# An antibody Fv against a KstR2 repressor domain

Near the end of one helix in the target stands an arginine, a residue with two kinds of chemistry to offer: a charged tip that donates hydrogen bonds and a hydrocarbon stem that other side chains can lie against. It belongs to the HTH-type transcriptional repressor KstR2 C-terminal domain-containing protein from Thermobifida, and the sequence here may be just one domain of that protein.

Target: MPDRIGDNVEEHLHEVAVDVVVRTLVEPEEVAEHDRRRYRALFHALIEHGQRTGVFASRVSGDLVADFYLGSVRSLGVWCRPEAEDAPASIGQHYARRLLEGLRADAVGAR

Starting Fv: VH: QVQLQESGPGLVAPSQSLSITCTVSGFSLTSNVVNWVRQPPGKGLEWLGMININGQTNYNSALKSRLSISKDNSKSQVFLKMNSLHTDDTARYYCARLISSSFDYWGQGTTVTVSS VL: DIVLTQSPASLSASVGETVTITCRASGNIHDFLAWYQQKQGKSPQLLVYYASNLADGVPSRFSGSGSGTQYSLKINSLQPDDFGSYYCQHGFTLPYTFGGGTKLEIK

Structure prediction before any mutation:
């Protein structure tokens, strides 16, 4: 929202969303799973904050959205074997972008 | 530049209703969230509720049955209504803008006294 | 509801001293903590948000720190204008709640 001062919820969620993907792809699975669990409450809180303010859409519960994202990230750790040095960050940016695009409030009448 | 200003009745009898208007300037209600907070004399702060950019409301559950928050975006006004007043509702009432889960600008507040 | 417990409830200090006020949350609030200053008869004013970010125009002698359930506001080199009441507030879940306040008085 262009006239908001100091609201960082989208930027903060983007950072956390990218970071959890990178950690999932770079770290041993035991460490990566620990990191995903540690971030879960923060992920839920950021999504629900954006939904309370109206920056994010409220069509589905924030808990469901957070768990869906983290489940998809866990699946990456099972099958994804990135070849390029910058692939984990690139994959993380892509995942985070899709999450944020799905959360943004739609035009009037799309609910 | 950013301003919020509350206007309320001052003195109200028990069992009646309270209506307070928050008039804002320097920002739009279509992209900013306004909250209501009260402070009884000599006591701390209590969050009452908020109205978001889409007009959806959240209320403190302890007070939800008696509160109503609405707004008029074109007039830059947010409205608080509280029913079934009792003397414990005596307080200074503030409206405040939400940013990053905190309140960066507050009105000067309006005192409401509930007394027979 | 998350309960915020501030300590101390009151504090006397002299100009030039450094003081620390603490806020303990009854559950993890993940840095969703703000600090406010309220002078007598005035509205609260935001000092710190997200635990450690100074609000615009707040002097650098103020600093916030902490994580999880334990947070602190530190005021270095107290000035005459710093005396008043201080409140913490969490924004993690609804309802938003405030600490009971800390009154900072001149010694």
């Amino acid at each position: 929202m262009p006239d908001r001062i100091g609201d960082n919820v989208e930027e903060h969620l983007h950072e956390v969303a990218v970071d959890v993907v990178v950690r999932t792809l770079v770290e041993p699975e035991e460490v990566a799973e620990h990191d995903r669990r540690r971030y879960r409450a923060l992920f839920h809180a950021l999504i629900e904050h954006g939904q309370r303010t109206g920056v994010f859409a409220s069509r589905v519960s924030g808990d469901l959205v957070a768990d869906f994202y983290l489940g998809s990230v866990r699946s990456l750790g099972v099958w994804c074997r990135p070849e390029a040095e910058d692939a984990p960050a690139s994959i993380g940016q892509h995942y985070a972008r899709r999450l944020l695009e799905g959360l943004r409030a739609d035009a009037v009448g799309a609910r | 530049q950013v301003q919020l200003q509350e206007s309320g009745p001052g003195l109200v009898a028990p069992s009646q209703s309270l209506s307070i208007t928050c008039t804002v300037s320097g920002f739009s209600l279509t992209s900013n969230v306004v909250n209501w907070v009260r402070q009884p004399p000599g006591k701390g702060l209590e969050w009452l509720g908020m109205i978001n950019i889409n007009g959806q409301t959240n209320y403190n559950s302890a007070l939800k049955s008696r509160l109503s928050i609405s707004k008029d975006n074109s007039k830059s006004q947010v409205f608080l209504k509280m029913n079934s007043l009792h003397t414990d509702d005596t307080a200074r009432y503030y409206c405040a803008r939400l940013i990053s889960s905190s309140f960066d600008y507050w009105g000067q507040g309006t005192t409401v006294t509930v007394s027979s | 509801d998350i309960v915020l417990t501030q300590s101390p409830a009151s504090l006397s200090a002299s100009v030039g001293e450094t003081v620390t006020i603490t806020c303990r949350a009854s559950g993890n609030i993940h840095d969703f903590l703000a600090w406010y200053q309220q002078k007598q008869g005035k509205s609260p004013q935001l000092l710190v948000y997200y635990a450690s970010n100074l609000a615009d125009g707040v002097p650098s002698r103020f600093s916030g720190s902490g994580s999880g359930t334990q947070y602190s506001l530190k005021i270095n080199s107290l000035q005459p204008d710093d005396f008043g009441s201080y409140y913490c507030q969490h924004g993690f879940t609804l309802p938003y709640t405030f600490g009971g306040g800390t009154k900072l008085e001149i010694k």

Residues are numbered sequentially along each chain, not by an antibody convention, and binder residues are labelled heavy or light. Each mutant is made from, and compared with, the best design so far, called the parent. All structures and effects come from computational predictions judged at the interface, and none is measured.

## 1. Heavy S31→D

In the computational screen, heavy S31→D is predicted to weaken binding. The edit puts a negative charge in place of a small hydroxyl in CDR-H1. Neither the starting design nor this mutant docks in a reliable orientation, so no contact explains the loss. The starting design remains the parent.

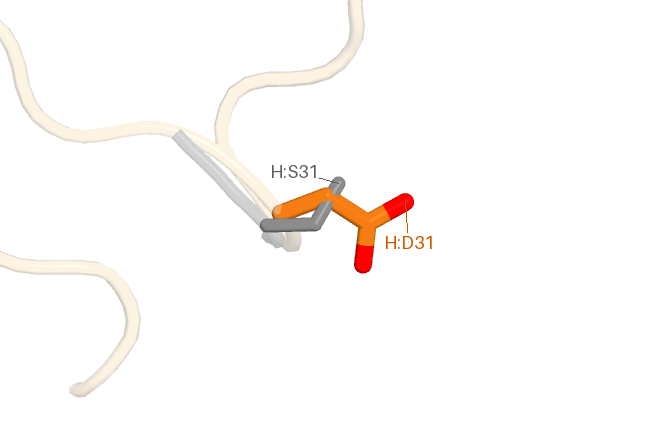
Heavy S31→D, with the old binder laid onto the new pose and no target residue near enough to draw; close-ups show the old side chain in gray, the new in orange and target residues in blue. Here and below, any dashes link polar atoms that lie close in one sampled model; some don't hold up in repeat predictions, and the text doesn't count them.

## 2. Light Y96→W

Here is what light Y96→W does in the model: it lowers affinity. Tryptophan enlarges this CDR-L3 aromatic and removes its hydroxyl. The Fv's placement stays uncertain, leaving the cause unknown, and the edit is dropped.

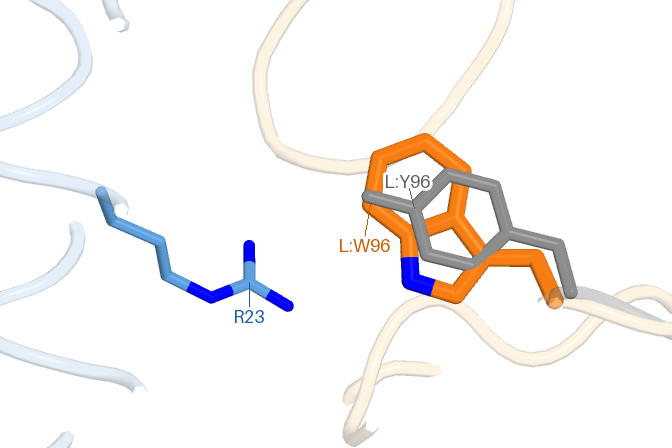
Light Y96→W near target R23, with the old binder laid onto the new pose.

## 3. Light F32→E

Upon light F32→E, the complex is predicted to form less readily. A hydrophobic ring in CDR-L1 becomes a carboxylate, which is generally costly to bury. Without a dependable pose that explanation cannot be checked. The phenylalanine stays.

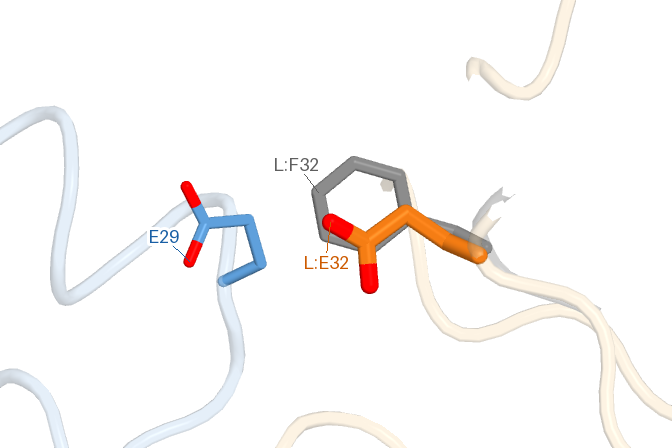
Light F32→E near target E29, with the old binder laid onto the new pose.

## 4. Heavy R97→F

Should heavy R97→F be made, recognition of the target is expected to deteriorate. An arginine at the base of CDR-H3 often helps support the loop, but these unsettled models cannot show whether that matters here. The parent is unchanged.

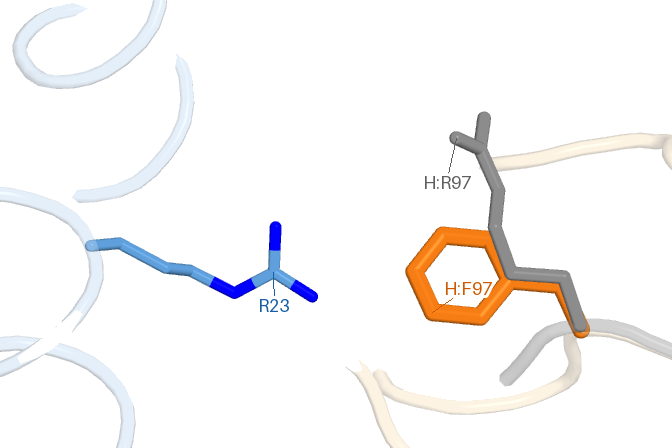
Heavy R97→F near target R23, with the old binder laid onto the new pose.

## 5. Heavy N58→W

For heavy N58→W, predicted binding deteriorates relative to the parent. The indole offers CDR-H2 a broad packing surface, yet no well-defined complex emerges to explain the result. The edit is discarded.

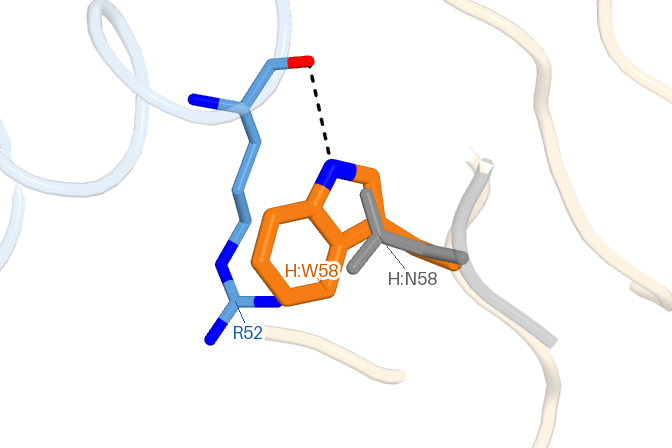
Heavy N58→W near target R52.

## 6. Heavy S31→Q and light H30→F

Consider heavy S31→Q with light H30→F, a pair that worsens modelled binding. One lengthens a polar side chain in CDR-H1, and the other makes a CDR-L1 ring nonpolar. The docking is still unresolved and the two effects cannot be separated, so neither edit is kept.

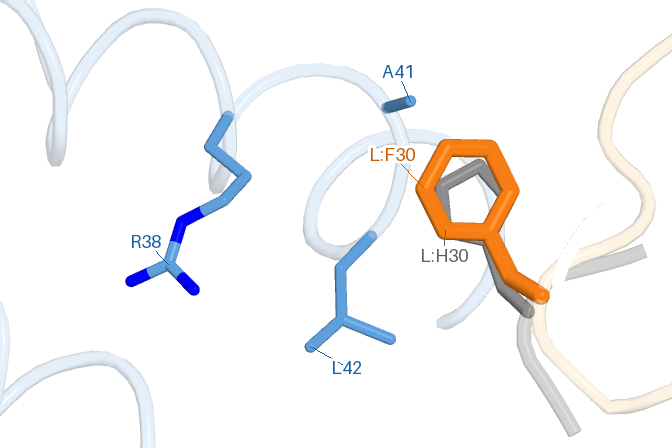
Light H30→F near target R38, A41 and L42.

## 7. Heavy S100→T

In the screen, heavy S100→T is predicted to strengthen binding. The Fv now takes a definite position, with the new CDR-H3 threonine grazing target N8, V9 and H49.

Such faint contacts hardly account for the gain. Threonine keeps serine's hydroxyl and adds a methyl branch that restricts the backbone, so it may steady the loop in a shape that suits the target. This mutant becomes the parent.

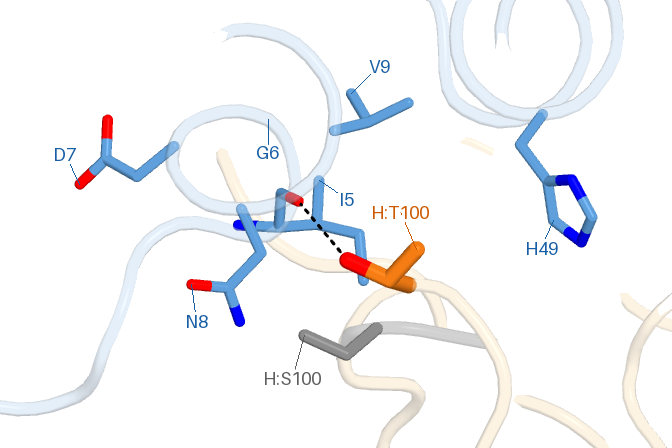
Heavy S100→T among target residues including N8, V9 and H49.

## 8. Heavy I53→H and light F92→Y

Here is what heavy I53→H and light F92→Y do together: they sharply lower predicted affinity. In the parent, heavy I53 of CDR-H2 makes a backbone-to-backbone hydrogen bond with target T53 and rests on target G54, while light F92 of CDR-L3 lies against target A45. The mutant loses its defined pose.

Both edits bring polar groups to close-packed spots, and either could spoil the fit. Neither can be blamed alone, and both are dropped.

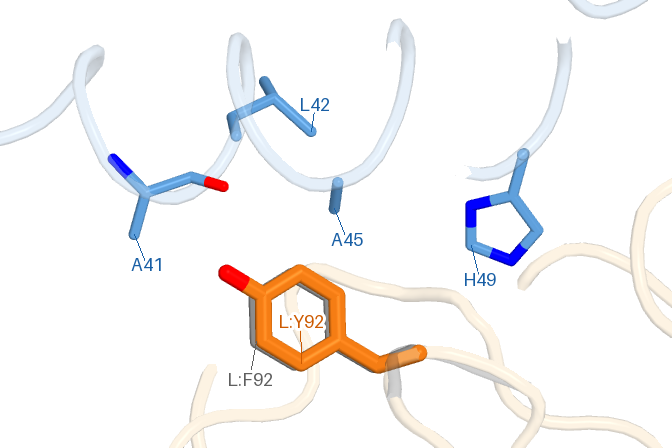
Light F92→Y near target A41, L42, A45 and H49, with the mutant laid onto the parent's pose.

## 9. Light Y50→Q

Upon light Y50→Q, the modelled complex forms less readily. The parent's CDR-L2 tyrosine packs against target H12, whereas the glutamine mutant has no reliable orientation. In this parent, the ring's broad contact may help hold the Fv in place. The tyrosine is retained.

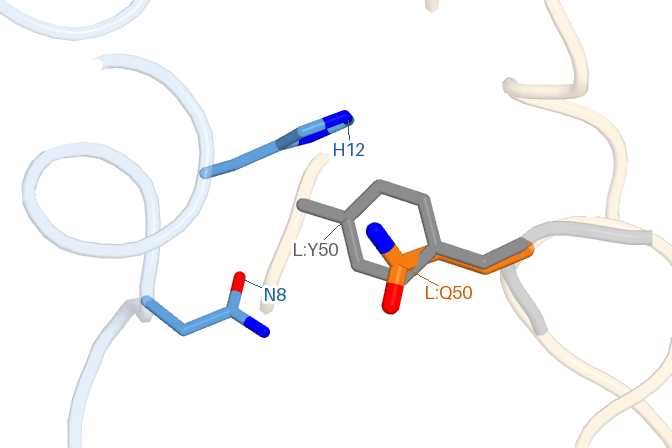
Light Y50→Q near target N8 and H12.

## 10. Light F92→S

Should light F92→S be made, recognition is expected to continue about unaltered. The ring's packing on target A45 gives way to a backbone hydrogen bond with target R52, and the Fv shifts. Heavy T100 gains a backbone hydrogen bond with target H49, while heavy N52 stops packing on target R52 and light F32 on target H49.

The new polar contacts appear to offset the lost packing. With no net gain, the parent stands.

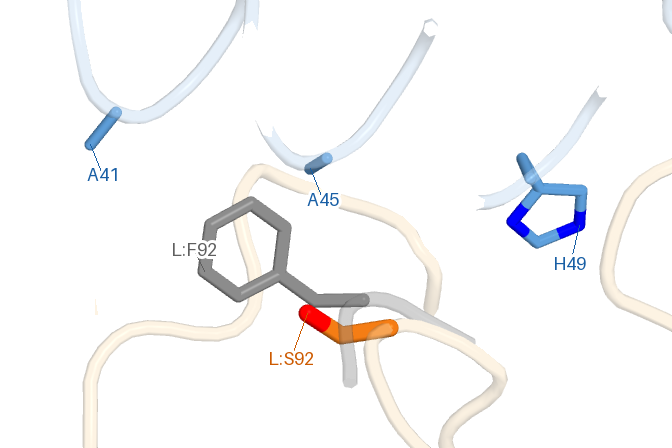
Light F92→S near target A41, A45 and H49.

## 11. Light G91→S and light F92→L

For light G91→S with light F92→L, predicted binding stays about level with the parent's. Leucine takes over the contact with target A45, as suits a nonpolar side chain facing a methyl group. Light G91 has a backbone hydrogen bond with target H49, but the serine only brushes that residue.

As the pose moves, heavy T100 packs on target N8 and light H30 on target L42, while light F32 loses its packing on target H49. These exchanges seem to cancel, and neither edit is carried forward.

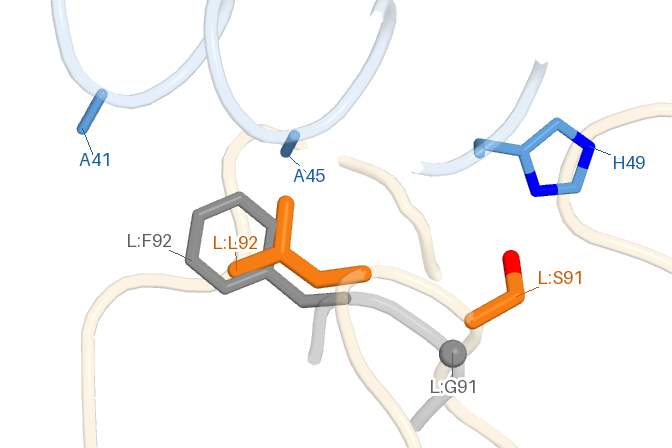
Light G91→S and light F92→L near target A41, A45 and H49.

## 12. Light L94→T

Consider light L94→T, which greatly worsens predicted binding. The parent's CDR-L3 leucine packs against target R52, and with threonine the Fv no longer settles into a clear pose.

Leucine can plausibly cover the arginine's hydrocarbon stem in a way that the shorter, more polar threonine cannot. A charged target residue may thus be well served by a hydrophobic partner. The leucine stays.

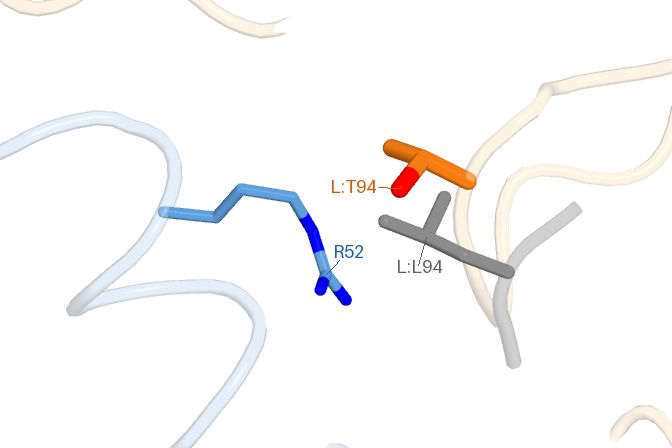
Light L94→T near target R52.

## 13. Light H30→T and light F32→L

In the screen, light H30→T with light F32→L is predicted to strengthen binding. Light H30 packs on target A41, and its replacement reaches both A41 and L42. Light F32 spreads over target L42, L46 and H49, whereas the leucine keeps only L42.

The Fv repositions, bringing heavy L98 against target H49. It gives up the packing of heavy N52 on target R52 and the backbone hydrogen bond between light G91 and target H49. Smaller CDR-L1 side chains may let the Fv seat better on this helix, though the credit belongs to the pair. This mutant is the new parent.

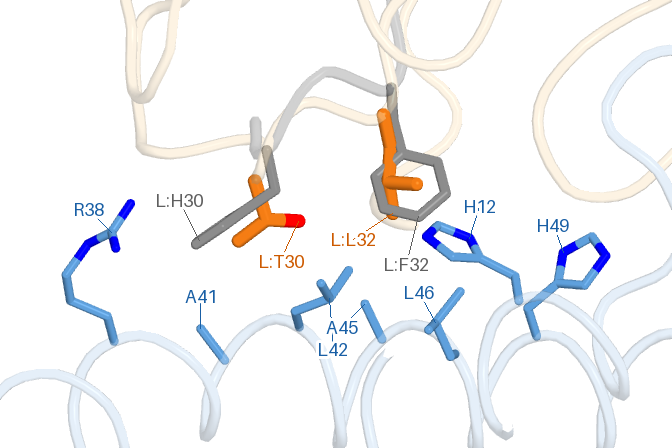
Light H30→T and light F32→L beside target residues including A41, L42, L46 and H49.

## 14. Light Y50→Q

Here is what light Y50→Q does to the present parent: it greatly raises predicted affinity. Tyrosine and glutamine each pack on target H12 and hydrogen-bond to it, so the local contacts do not explain the gain. The pose shifts, however: heavy F27 meets target P2, and heavy I99 exchanges target D7 for N8.

The same edit is unfavorable in mutant 9, before CDR-L1 is altered. A reasonable inference is that the reseated Fv no longer needs the ring, and that a slimmer, flexible amide holds target H12 while allowing a better fit elsewhere. The glutamine is carried forward.

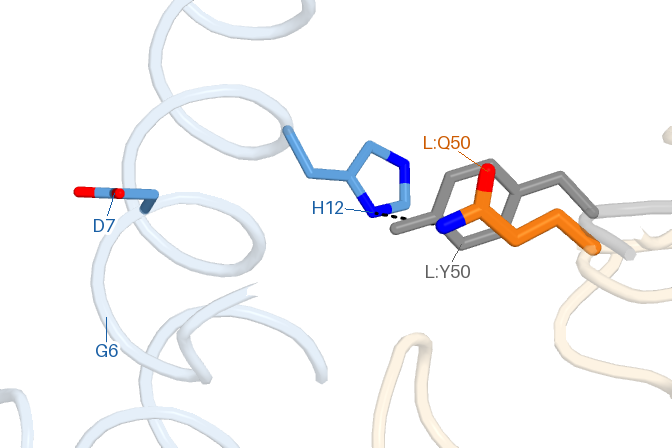
Light Y50→Q near target G6, D7 and H12.

## 15. Light T93→S

Upon light T93→S, the complex is predicted to form about as readily. Either residue at this CDR-L3 position only skims target R52, so the methyl group seems to contribute little. Heavy F27 loses its packing on target P2, and heavy I99 on target I5, at no evident cost. The parent is kept.

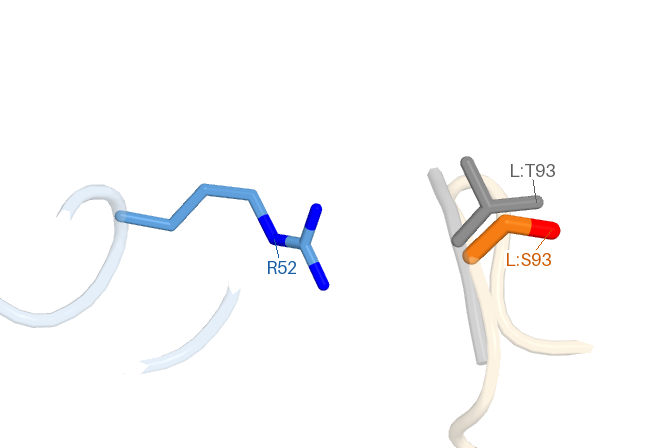
Light T93→S near target R52.

## 16. Heavy Y105→K and light T93→S

Should heavy Y105→K and light T93→S be made together, recognition is expected to remain much the same. Neither tyrosine nor lysine at this CDR-H3 position keeps a steady contact with the target, and light S93 again just grazes target R52. Heavy I99 and light Y49 pick up target M1, while heavy F27 leaves target P2.

Comparison with mutant 15 suggests that the lysine has little effect. Neither edit is adopted.

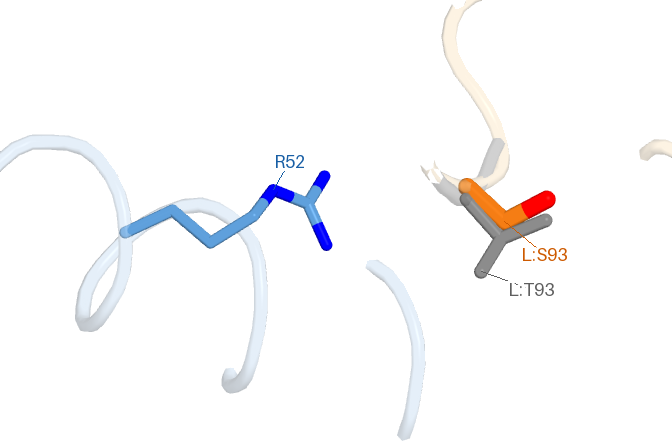
Light T93→S near target R52, in the double mutant.

## 17. Heavy Y105→K and light F92→S

For heavy Y105→K with light F92→S, predicted binding falls far below the parent's. The lysine again has no steady partner. Light F92 packs on target A41 and A45, but serine makes only glancing contact with target A45 and R52. Light L32 gains target L46, and heavy F27 loses target P2.

Because the lysine is tolerated in mutant 16, suspicion falls on the serine, although it is not tested alone in this parent. In mutant 10 its lost packing seems to be repaid by backbone hydrogen bonds, and none appear here. Both edits are dropped.

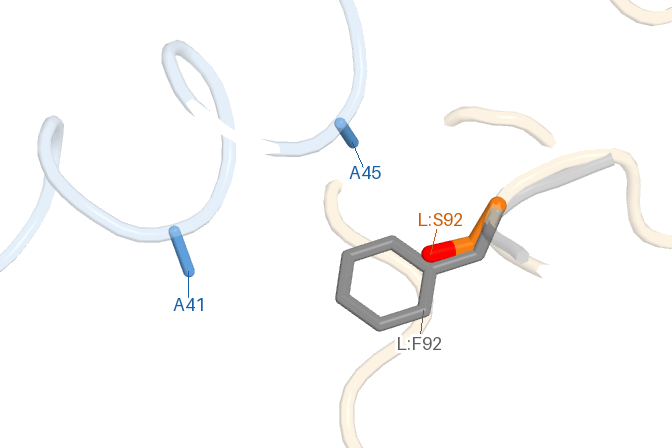
Light F92→S near target A41 and A45.

## The resulting design

The best design is mutant 14, which carries heavy S100→T and light H30→T, F32→L and Y50→Q. Its predicted binding is far better than that of the starting Fv, and its interface is modelled with confidence.

Final Fv: VH: QVQLQESGPGLVAPSQSLSITCTVSGFSLTSNVVNWVRQPPGKGLEWLGMININGQTNYNSALKSRLSISKDNSKSQVFLKMNSLHTDDTARYYCARLITSSFDYWGQGTTVTVSS VL: DIVLTQSPASLSASVGETVTITCRASGNITDLLAWYQQKQGKSPQLLVYQASNLADGVPSRFSGSGSGTQYSLKINSLQPDDFGSYYCQHGFTLPYTFGGGTKLEIK

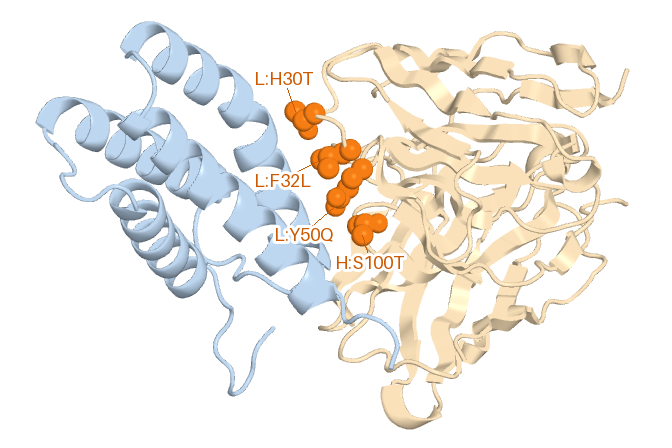
The final complex, with the target pale blue, the binder pale orange and the side chains that differ from the start shown as orange spheres.

## What this target wants

Along the helix running through target A41 to R52, the predictions favor nonpolar packing of well-matched size. Compact light T30 and L32, favored as a pair, cover target A41 and L42. Light F92 lies on the two alanines, A41 and A45, and heavy L98 meets target H49. At target R52, the models favor the hydrophobic reach of light L94, with heavy M50 also packing on the arginine.

At the end of that helix, the modelled interface uses the target's backbone. Heavy N52 hydrogen-bonds to the main chain of target R52, and heavy I53 pairs backbones with target T53 while resting on G54. Heavy V33 bridges target T53 and I5, and heavy N54 touches target R111.

Toward the target's N-terminus, the predictions favor threonine at heavy position 100, against target N8, beside heavy I99 on target D3, I5 and N8. Heavy S31 packs on target R4 and forms a backbone hydrogen bond with target I5. For target H12, they favor glutamine at light position 50, but only with the smaller CDR-L1 residues in place.

The predictions argue against trading light L94 for a short polar residue, against the combination of heavy I53→H and light F92→Y, and probably against removing the light F92 ring from the final interface. Light T93 and heavy Y105 appear tolerant of the changes tried. Edits at light positions 50 and 92 fare differently in different parents, so each is best judged in the design that will carry it.